# Nanobody recognition of a VapC family PIN domain ribonuclease

Target, a VapC toxin family PIN domain ribonuclease: MIVLDASALVEAITDLGDRGQQVREVMMGDGDWAMPAHGPTEVANALRGLRLARLTTDAEFHGQLALLQRMELVLFPVSPLLGRVADLAMNAAAYDAAYLALGEVLEARVLTIDRKLATVPGAHADVHVVPVG

Starting nanobody (VHH): QGQLVESGGGLVQPGGSLRLSCADAGDTIARYIMAWYRQAPGKERELVARITVGGNIRYADFVKGRFTISRDNAKSTLYLQMNSLKPEDTAMYYCARVDISVLLYGGGIYWGQGTRVTVSA

In silico complex, binder last:
Amino acid sequence: MIVLDASALVEAITDLGDRGQQVREVMMGDGDWAMPAHGPTEVANALRGLRLARLTTDAEFHGQLALLQRMELVLFPVSPLLGRVADLAMNAAAYDAAYLALGEVLEARVLTIDRKLATVPGAHADVHVVPVG
Amino acid sequence: QGQLVESGGGLVQPGGSLRLSCADAGDTIARYIMAWYRQAPGKERELVARITVGGNIRYADFVKGRFTISRDNAKSTLYLQMNSLKPEDTAMYYCARVDISVLLYGGGIYWGQGTRVTVSA
């Protein structure tokens, strides 16, 4: 099981940062994909942002949302994670802390494109950062 | 956080050429999607061209091979070579930096101040 950070999933869906293939390769190596329950909403908001900026077409945007909808994501309630989110609050935004907390609870690595997740003081999650190619 | 600064705009006759530059004094552009947008008076801002981190390029349909986007990561500079300019190309041209990891919560697009291009006889 791997915890998918929303930024990594945006890369896998859009490939606009050219790391999508590497993210997809890790995902194919472990078919159990976990997120906090708000994770798909974060992904959708990023896809909307790309469309409003005209970096994607209307057809691409709708296709990307349809792909997200078809993905078999295992979604976890956020409320049980909030104790760890609070513990990490001085060192990470709540969005990031929720992914780190989920990785700790599941004993699963967190897949991300954001190097900052790997260096959060007090976090115990195993973070896999996909590097810029 | 650096500030994007565009330059190279000006007055040019139809059929002429300009080279726009965009520099980021405070940050490298290498990690970002970079783009050129334009806005004519009374119109919405529109994409001209974008280049991904890996060098994949997309142009708007109106470019029709006349413009070339490029980046020099060593100089932290984005370029737009504009050839065969038409009066319709008259607009304010903006450089943009896009950070995918920030888009999740409604930010992530950072704009320059713009440089004016005027194409008239």
């Amino acid at each position: 099981m791997i915890v998918l950070d929303a930024s990594a999933l945006v890369e896998a869906i859009t490939d606009l940062g050219d790391r999508g293939q590497q993210v997809r390769e890790v995902m194919m190596g472990d078919g159990d994909w976990a997120m906090p329950a708000h994770g798909p909403t974060e992904v959708a908001n990023a896809l909307r942002g790309l469309r409003l900026a005209r970096l994607t077409t209307d057809a691409e945007f709708h296709g990307q949302l349809a792909l997200l909808q078809r993905m078999e994501l295992v979604l976890f309630p956020v409320s049980p994670l909030l104790g760890r989110v609070a513990d990490l609050a001085m060192n990470a935004a709540a969005y990031d802390a929720a992914y780190l907390a989920l990785g700790e609870v599941l004993e699963a690595r967190v897949l991300t494109i954001d190097r900052k997740l790997a260096t959060v003081p007090g976090a115990h999650a195993d973070v896999h950062v996909v590097p810029v190619g | 956080q650096g500030q994007l600064v565009e330059s190279g705009g000006g007055l040019v006759q139809p059929g002429g050429s300009l080279r726009l530059s965009c520099a980021d004094a405070g940050d490298t552009i290498a990690r970002y999607i970079m783009a050129w947008y334009r806005q004519a008076p009374g119109k919405e801002r529109e994409l001209v061209a974008r280049i991904t981190v890996g060098g994949n390029i997309r142009y708007a349909d109106f470019v029709k091979g006349r413009f070339t986007i490029s980046r020099d990561n060593a100089k932290s500079t984005l370029y737009l070579q504009m050839n065969s300019l038409k009066p319709e190309d008259t607009a304010m041209y903006y450089c943009a930096r896009v950070d995918i990891s920030v888009l999740l919560y409604g930010g992530g697009i950072y704009w320059g101040q713009g440089t004016r291009v005027t194409v008239s006889a």

The starting binder covered several neighbouring patches of the target. CDR1 and CDR2 met the stretch from Leu16 to Asp18, the framework and part of CDR2 lay against Ala53 to Leu55 and Glu60, and CDR3 reached the helices bearing Ala6, Glu42 and Tyr95. Residues are numbered sequentially along each chain, without an antibody numbering scheme. All structures and outcomes here are model predictions, not experimental results.

## p.Thr52Lys and p.Gly54Lys

Prediction placed the CDR2 pair p.Thr52Lys and p.Gly54Lys about level with the starting design. Binder Thr52 had touched target Leu16 and hydrogen-bonded to Asp18. Lys52 kept the Leu16 contact, formed a salt bridge with Asp18 and bonded to the Asp15 backbone, while binder Lys54 added packing against Asp18. Exposed ion pairs often barely repay the cost of shedding water, which may be why these brought no gain. Neither mutation was kept.

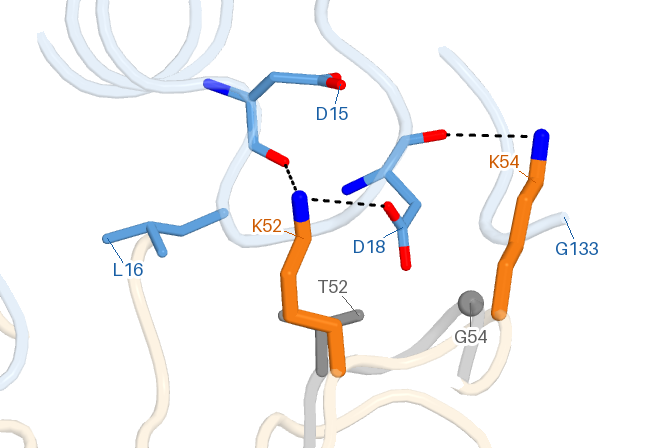
Binder mutations p.Thr52Lys and p.Gly54Lys, with old side chains in gray, new ones in orange and target residues, including Asp15, Leu16 and Asp18, in blue. Only one of the repeated predictions is pictured each time, with dashes for its possible hydrogen bonds; the discussion ignores those that don't recur across predictions.

## p.Ile33Leu and p.Gly55Ile

Introducing p.Ile33Leu in CDR1 and p.Gly55Ile in CDR2 left predicted binding much as it was. Leu33 preserved the contact with target Leu16 and also reached Leu55, but binder Val53 lost touch with target Gly17. Binder position 55 only grazed Asp18 as either glycine or isoleucine. The starting design stayed in place.

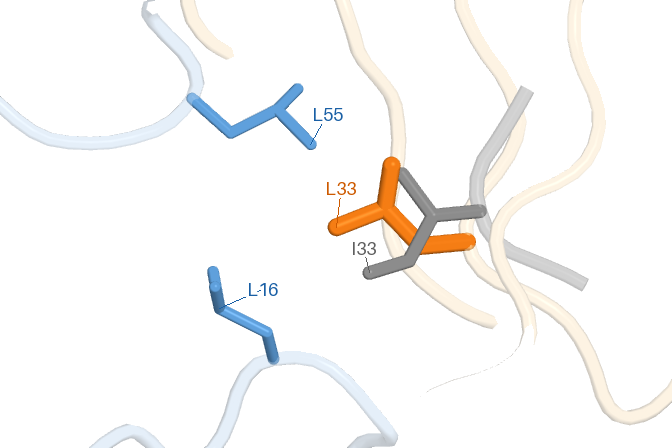
Binder p.Ile33Leu beside target Leu16 and Leu55.

## p.Ile100Asn and p.Leu104Tyr

The candidate bearing p.Ile100Asn and p.Leu104Tyr in CDR3 was predicted to bind about as tightly as the starting design. Asn100 exchanged packing against target Val10 and Leu16 for a hydrogen bond to Glu11. Tyr104 retained most of the leucine's contacts, losing target Ser7 but bonding to Asp96. Polar gains may have offset the lost packing, and the pair was set aside.

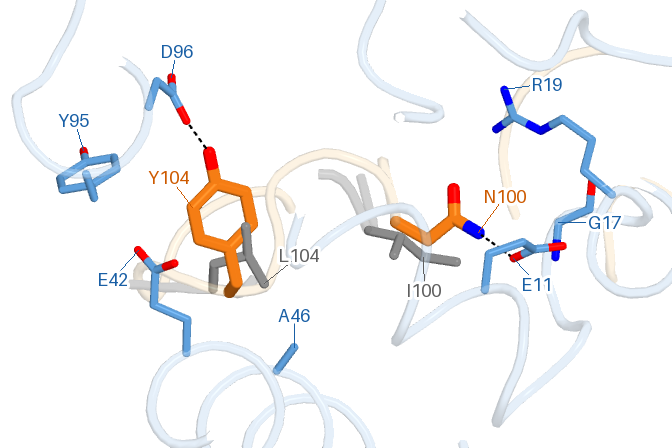
Binder p.Ile100Asn and p.Leu104Tyr with target residues including Glu11, Glu42, Tyr95 and Asp96.

## p.Val53Ala and p.Gly54Arg

With p.Val53Ala and p.Gly54Arg in CDR2, modelled binding roughly matched that of the starting design. Both positions gave up backbone hydrogen bonds to target Asp18 and rested against it instead, with Ala53 still touching Gly17. Those bonds therefore seemed replaceable, though neither mutation was carried forward.

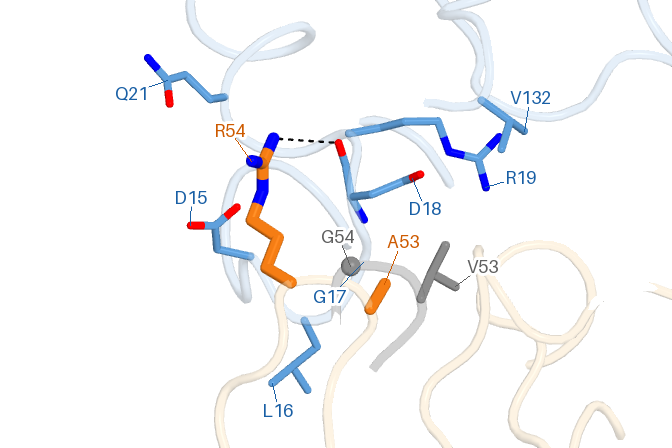
Binder p.Val53Ala and p.Gly54Arg near the target stretch from Asp15 to Arg19.

## p.Thr52Lys

On its own, p.Thr52Lys ranked about level with the starting design in predicted binding. The lysine bonded to the backbone of target Thr14, replacing the threonine's contacts with Leu16 and Asp18. Binder Ile33 and Ile100 also parted from Leu16, and Val53 moved from target Gly17 to Arg19. This rearrangement brought no net benefit and was not kept.

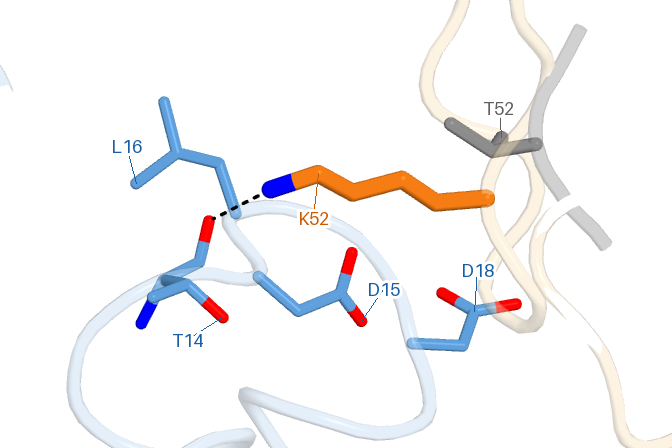
Binder p.Thr52Lys with target Thr14, Asp15, Leu16 and Asp18.

## p.Arg58Phe and p.Ile100Val

Together, p.Arg58Phe in CDR2 and p.Ile100Val in CDR3 greatly weakened predicted binding relative to the starting design. Binder Arg58 had formed a salt bridge with target Glu60, and Ile100 had lain against Val10 and Leu16. The candidate could not be placed reliably on the target, so its contacts were unknown. Loss of the salt bridge was a plausible cause, but the mutations were not separated. Both were dropped.

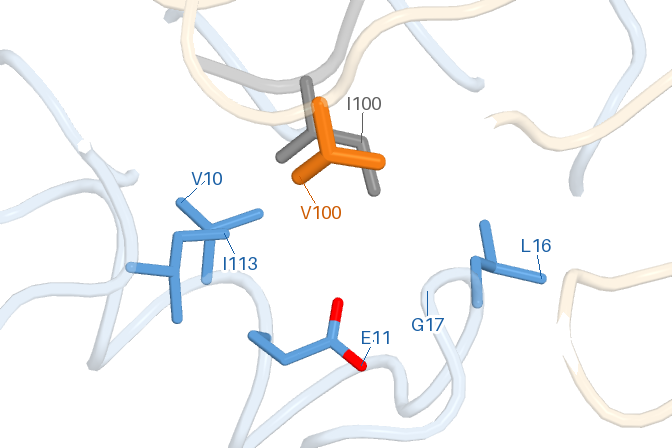
Binder p.Ile100Val with target residues including Val10, Leu16 and Ile113.

## p.Gly54Ala and p.Ser101Thr

The binder carrying p.Gly54Ala in CDR2 and p.Ser101Thr in CDR3 was expected to hold the target about as tightly as the starting design did. Ala54 traded a backbone hydrogen bond to target Asp18 for simple contact. Whereas Ser101 had only brushed target Ser7, Thr101 leaned on Asp114, and binder Ile100 lost its contact with Leu16. These small exchanges appeared to cancel, and neither mutation was retained.

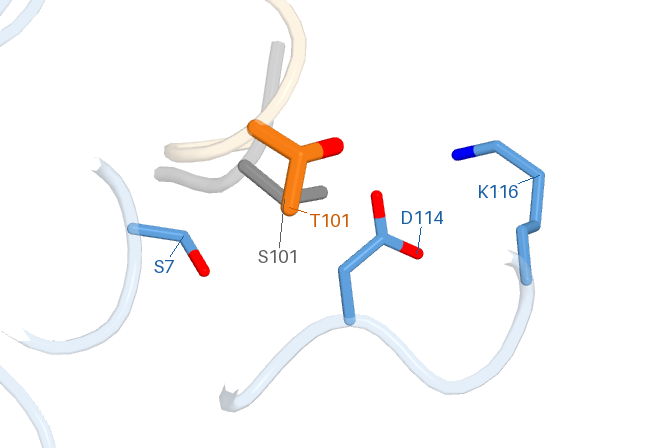
Binder p.Ser101Thr near target Ser7, Asp114 and Lys116.

## p.Leu104Arg

With p.Leu104Arg in CDR3, the target was predicted to be bound better than by the starting design. Leucine had rested against target Ala6, Ser7 and Glu42, beside a cluster of carboxylates. Arginine kept the Glu42 contact and the backbone hydrogen bond to Asn45, and added salt bridges to target Asp5, Asp96 and Asp114. A polar, positively charged group probably suited this acidic pocket better than a hydrocarbon, despite target Lys116 nearby. This candidate became the best design so far.

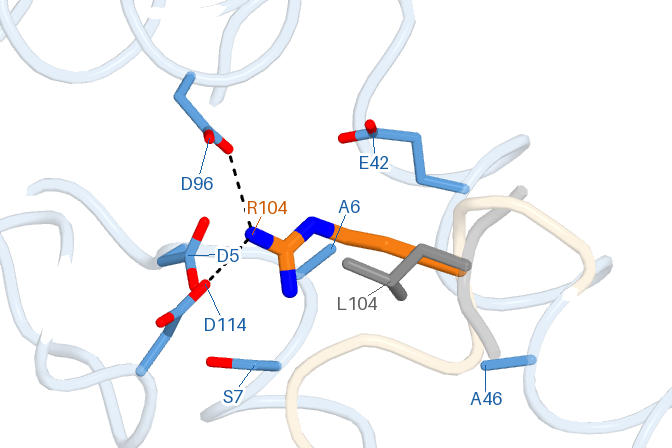
Binder p.Leu104Arg among target residues including Asp5, Glu42, Asp96 and Asp114.

## p.Ser101Ala and p.Arg104Asn

Computation put p.Ser101Ala with p.Arg104Asn about level with the best design so far. Ala101 touched target Ile113 and Asp114, as serine had. Asn104 lost the salt bridges but hydrogen-bonded to target Glu42, kept the backbone bond to Asn45 and removed the like charge near Lys116. A compact neutral donor could apparently serve this pocket too, although Ala101 may have compensated. Ser101 and Arg104 remained.

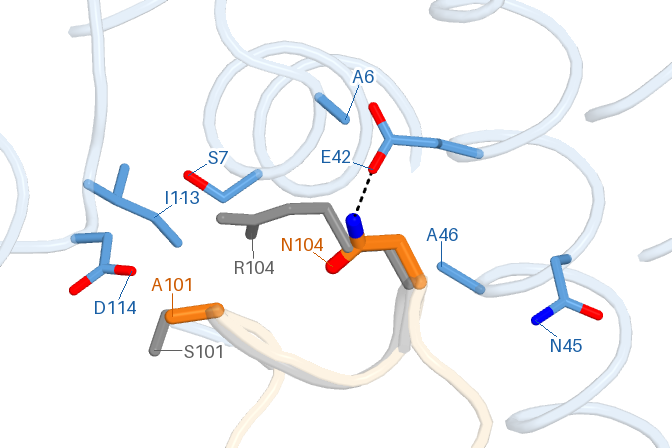
Binder p.Ser101Ala and p.Arg104Asn with target residues including Glu42, Asn45, Ile113 and Asp114.

## p.Ser101Asp and p.Tyr105Ala

The CDR3 mutations p.Ser101Asp and p.Tyr105Ala weakened predicted binding compared with the best design so far. Asp101 gained a salt bridge to target Arg19 but brought its negative charge close to Asp114. Binder Tyr105 had packed against target Tyr95 and bonded to Asp96, whereas alanine scarcely reached Asn45. Repulsion, loss of the aromatic ring or both could have been responsible, and the pair was discarded.

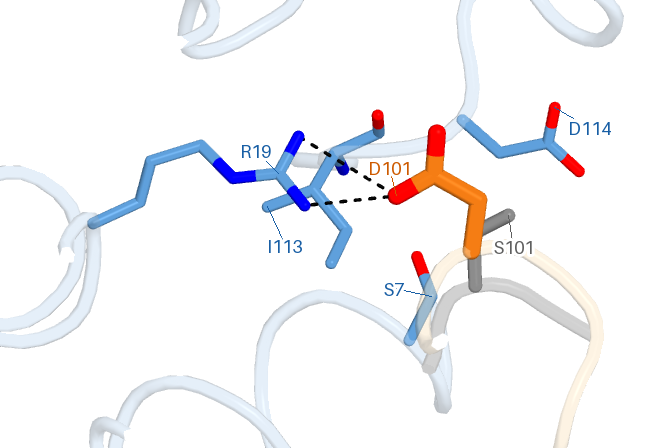
Binder p.Ser101Asp beside target Ser7, Arg19, Ile113 and Asp114.

## p.Gly54Arg and p.Ile100Thr

The candidate with p.Gly54Arg and p.Ile100Thr was modelled as binding less tightly than the best design so far. Glycine had made little contact, while Arg54 paired with target Asp15 but also approached the like charge of Arg24. Thr100 swapped packing against target Leu16 for a hydrogen bond to Glu11. Arg54 and a polar residue at 100 had each been tolerated in other combinations, so the contacts did not single out a cause. Neither was kept.

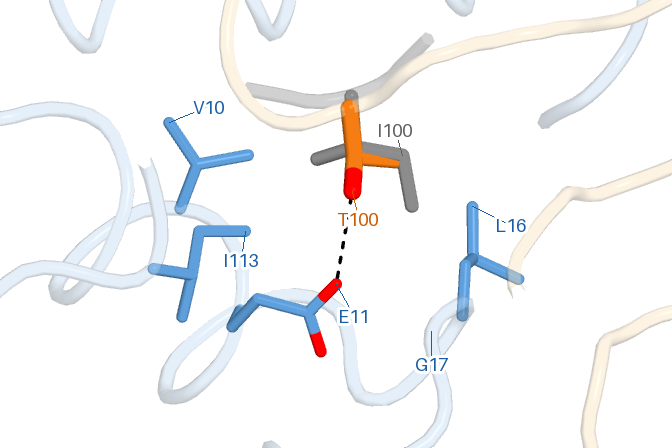
Binder p.Ile100Thr with target residues including Val10, Glu11 and Leu16.

## p.Thr28Asn

With p.Thr28Asn in CDR1, predicted binding was about as good as that of the best design so far. Neither threonine nor asparagine made a lasting contact with the target, consistent with a position outside the interface. Thr28 stayed.

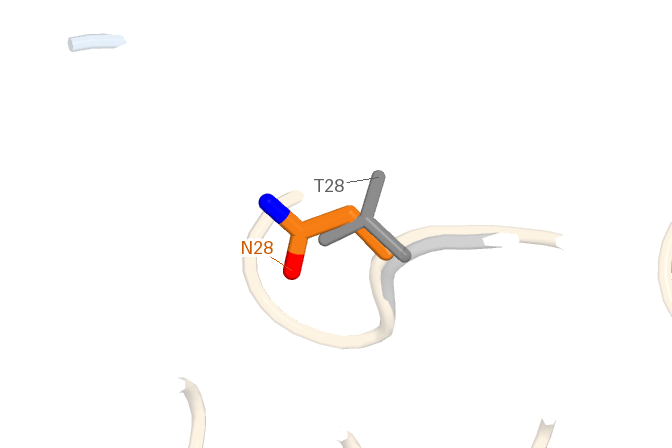
Binder p.Thr28Asn, with no target residue close enough to be drawn.

## p.Leu103Tyr and p.Arg104Tyr

Prediction ranked the CDR3 pair p.Leu103Tyr and p.Arg104Tyr below the best design so far. Leu103 had sat against target Ala46 and Leu50, whereas Tyr103 lay on Gly49 and Leu50 and bonded to the Gly49 backbone. Tyr104 hydrogen-bonded to target Asp96 but lost the arginine's salt bridges and backbone bond to Asn45. The earlier Tyr104 candidate had only matched the leucine design, so losing arginine was a likely cause, though Tyr103 may have contributed. Both were dropped.

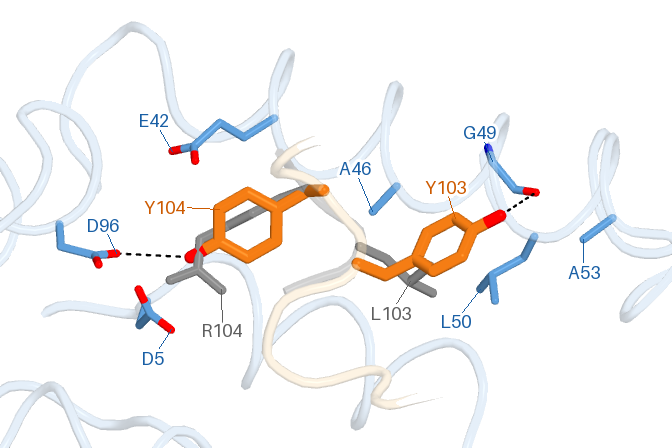
Binder p.Leu103Tyr and p.Arg104Tyr with target residues including Glu42, Gly49, Leu50 and Asp96.

## p.Val53Ser and p.Val102Glu

Combining p.Val53Ser in CDR2 with p.Val102Glu in CDR3 strengthened predicted binding over the best design so far. Val53 had touched target Gly17 and Asp18 and shared a main-chain hydrogen bond with Leu16. Ser53 instead bonded to target Glu11 and Arg19, charged partners suited to a small hydroxyl group. Val102 had skimmed target Asp114 and Lys116, and Glu102 found no stable partner.

Elsewhere, binder Ile33 and Thr52 left target Leu16, while Ala30 reached Val132 and the Arg31 backbone bonded to Arg19. The contacts pointed toward serine, but a longer-range effect of the glutamate could not be excluded. Both mutations were carried forward.

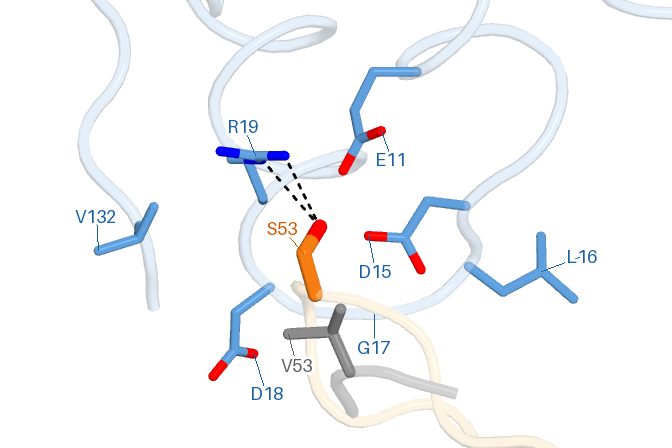
Binder p.Val53Ser among target residues including Glu11, Leu16, Asp18 and Arg19.

## p.Arg31Tyr and p.Thr52Arg

The binder bearing p.Arg31Tyr in CDR1 and p.Thr52Arg in CDR2 was predicted to engage the target more tightly than the best design so far. Tyr31 preserved the backbone bond to target Arg19 and the Val132 contact, and also lay against Arg115, which gained a salt bridge with binder Asp27. Removing a positive charge may have eased that approach.

Binder Thr52 had by now been hydrogen-bonding to target Asp15. Arg52 formed salt bridges with both Glu11 and Asp15 and bonded to Thr14. Its broad guanidinium group may have linked partners that lysine had not, although lysine was tried in a different background. The gain belonged to the pair, and both were kept.

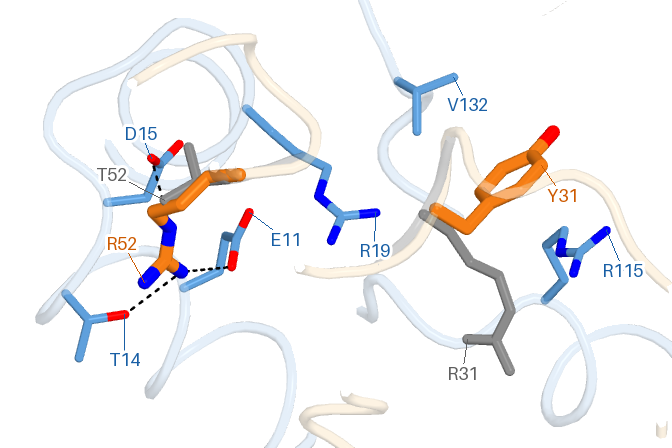
Binder p.Arg31Tyr and p.Thr52Arg with target Glu11, Thr14, Asp15, Arg19, Arg115 and Val132.

## The resulting design

The best design overall combined p.Arg31Tyr, p.Thr52Arg, p.Val53Ser, p.Val102Glu and p.Leu104Arg. It ranked far above the start in predicted binding, and its interface was modelled with confidence.

Final nanobody: QGQLVESGGGLVQPGGSLRLSCADAGDTIAYYIMAWYRQAPGKERELVARIRSGGNIRYADFVKGRFTISRDNAKSTLYLQMNSLKPEDTAMYYCARVDISELRYGGGIYWGQGTRVTVSA

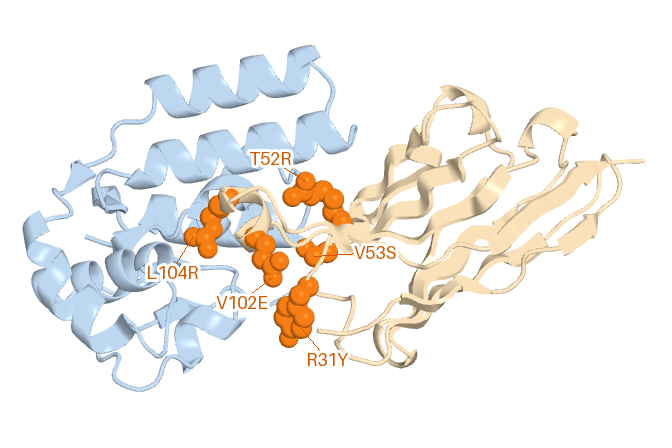
The whole final complex, with the target in pale blue, the binder in pale orange and side chains that differ from the start as orange spheres.

## What the target asks of a binder

The predictions favored hydrogen-bond donors facing the target's acidic patches. The clearest case was binder position 104, where arginine alone improved on leucine and, in the final complex, paired with target Asp5, Glu42 and Asp96. Asparagine was comparable when accompanied by Ala101. Around target Glu11, Asp15 and Arg19, the preferred binder residues were Arg52 and a small, polar Ser53, with aromatic Tyr31 beside target Arg115 and Val132. Each of these three was favored only as part of a pair.

Nonpolar contacts surrounded these polar sites. Binder Ile100 met target Val10 and Ile113, Leu103 met Ala46 and Leu50, and Tyr105 met Tyr95, while Leu47 and Val98 covered target Leu55. Binder Glu44 and Arg58 supplied opposite charges to target Arg54 and Glu60, respectively.

On the evidence of paired mutations, the predictions argued against removing the charge at binder position 58, shrinking Ile100 to valine or threonine, truncating Tyr105, or placing tyrosines at both 103 and 104. They also disfavored candidates whose new salt bridge came with a like-charged neighbour and a loss of packing, as with binder Asp101 near target Asp114 and binder Arg54 near target Arg24. The favored charged side chains at 52 and 104 each met several complementary partners at once.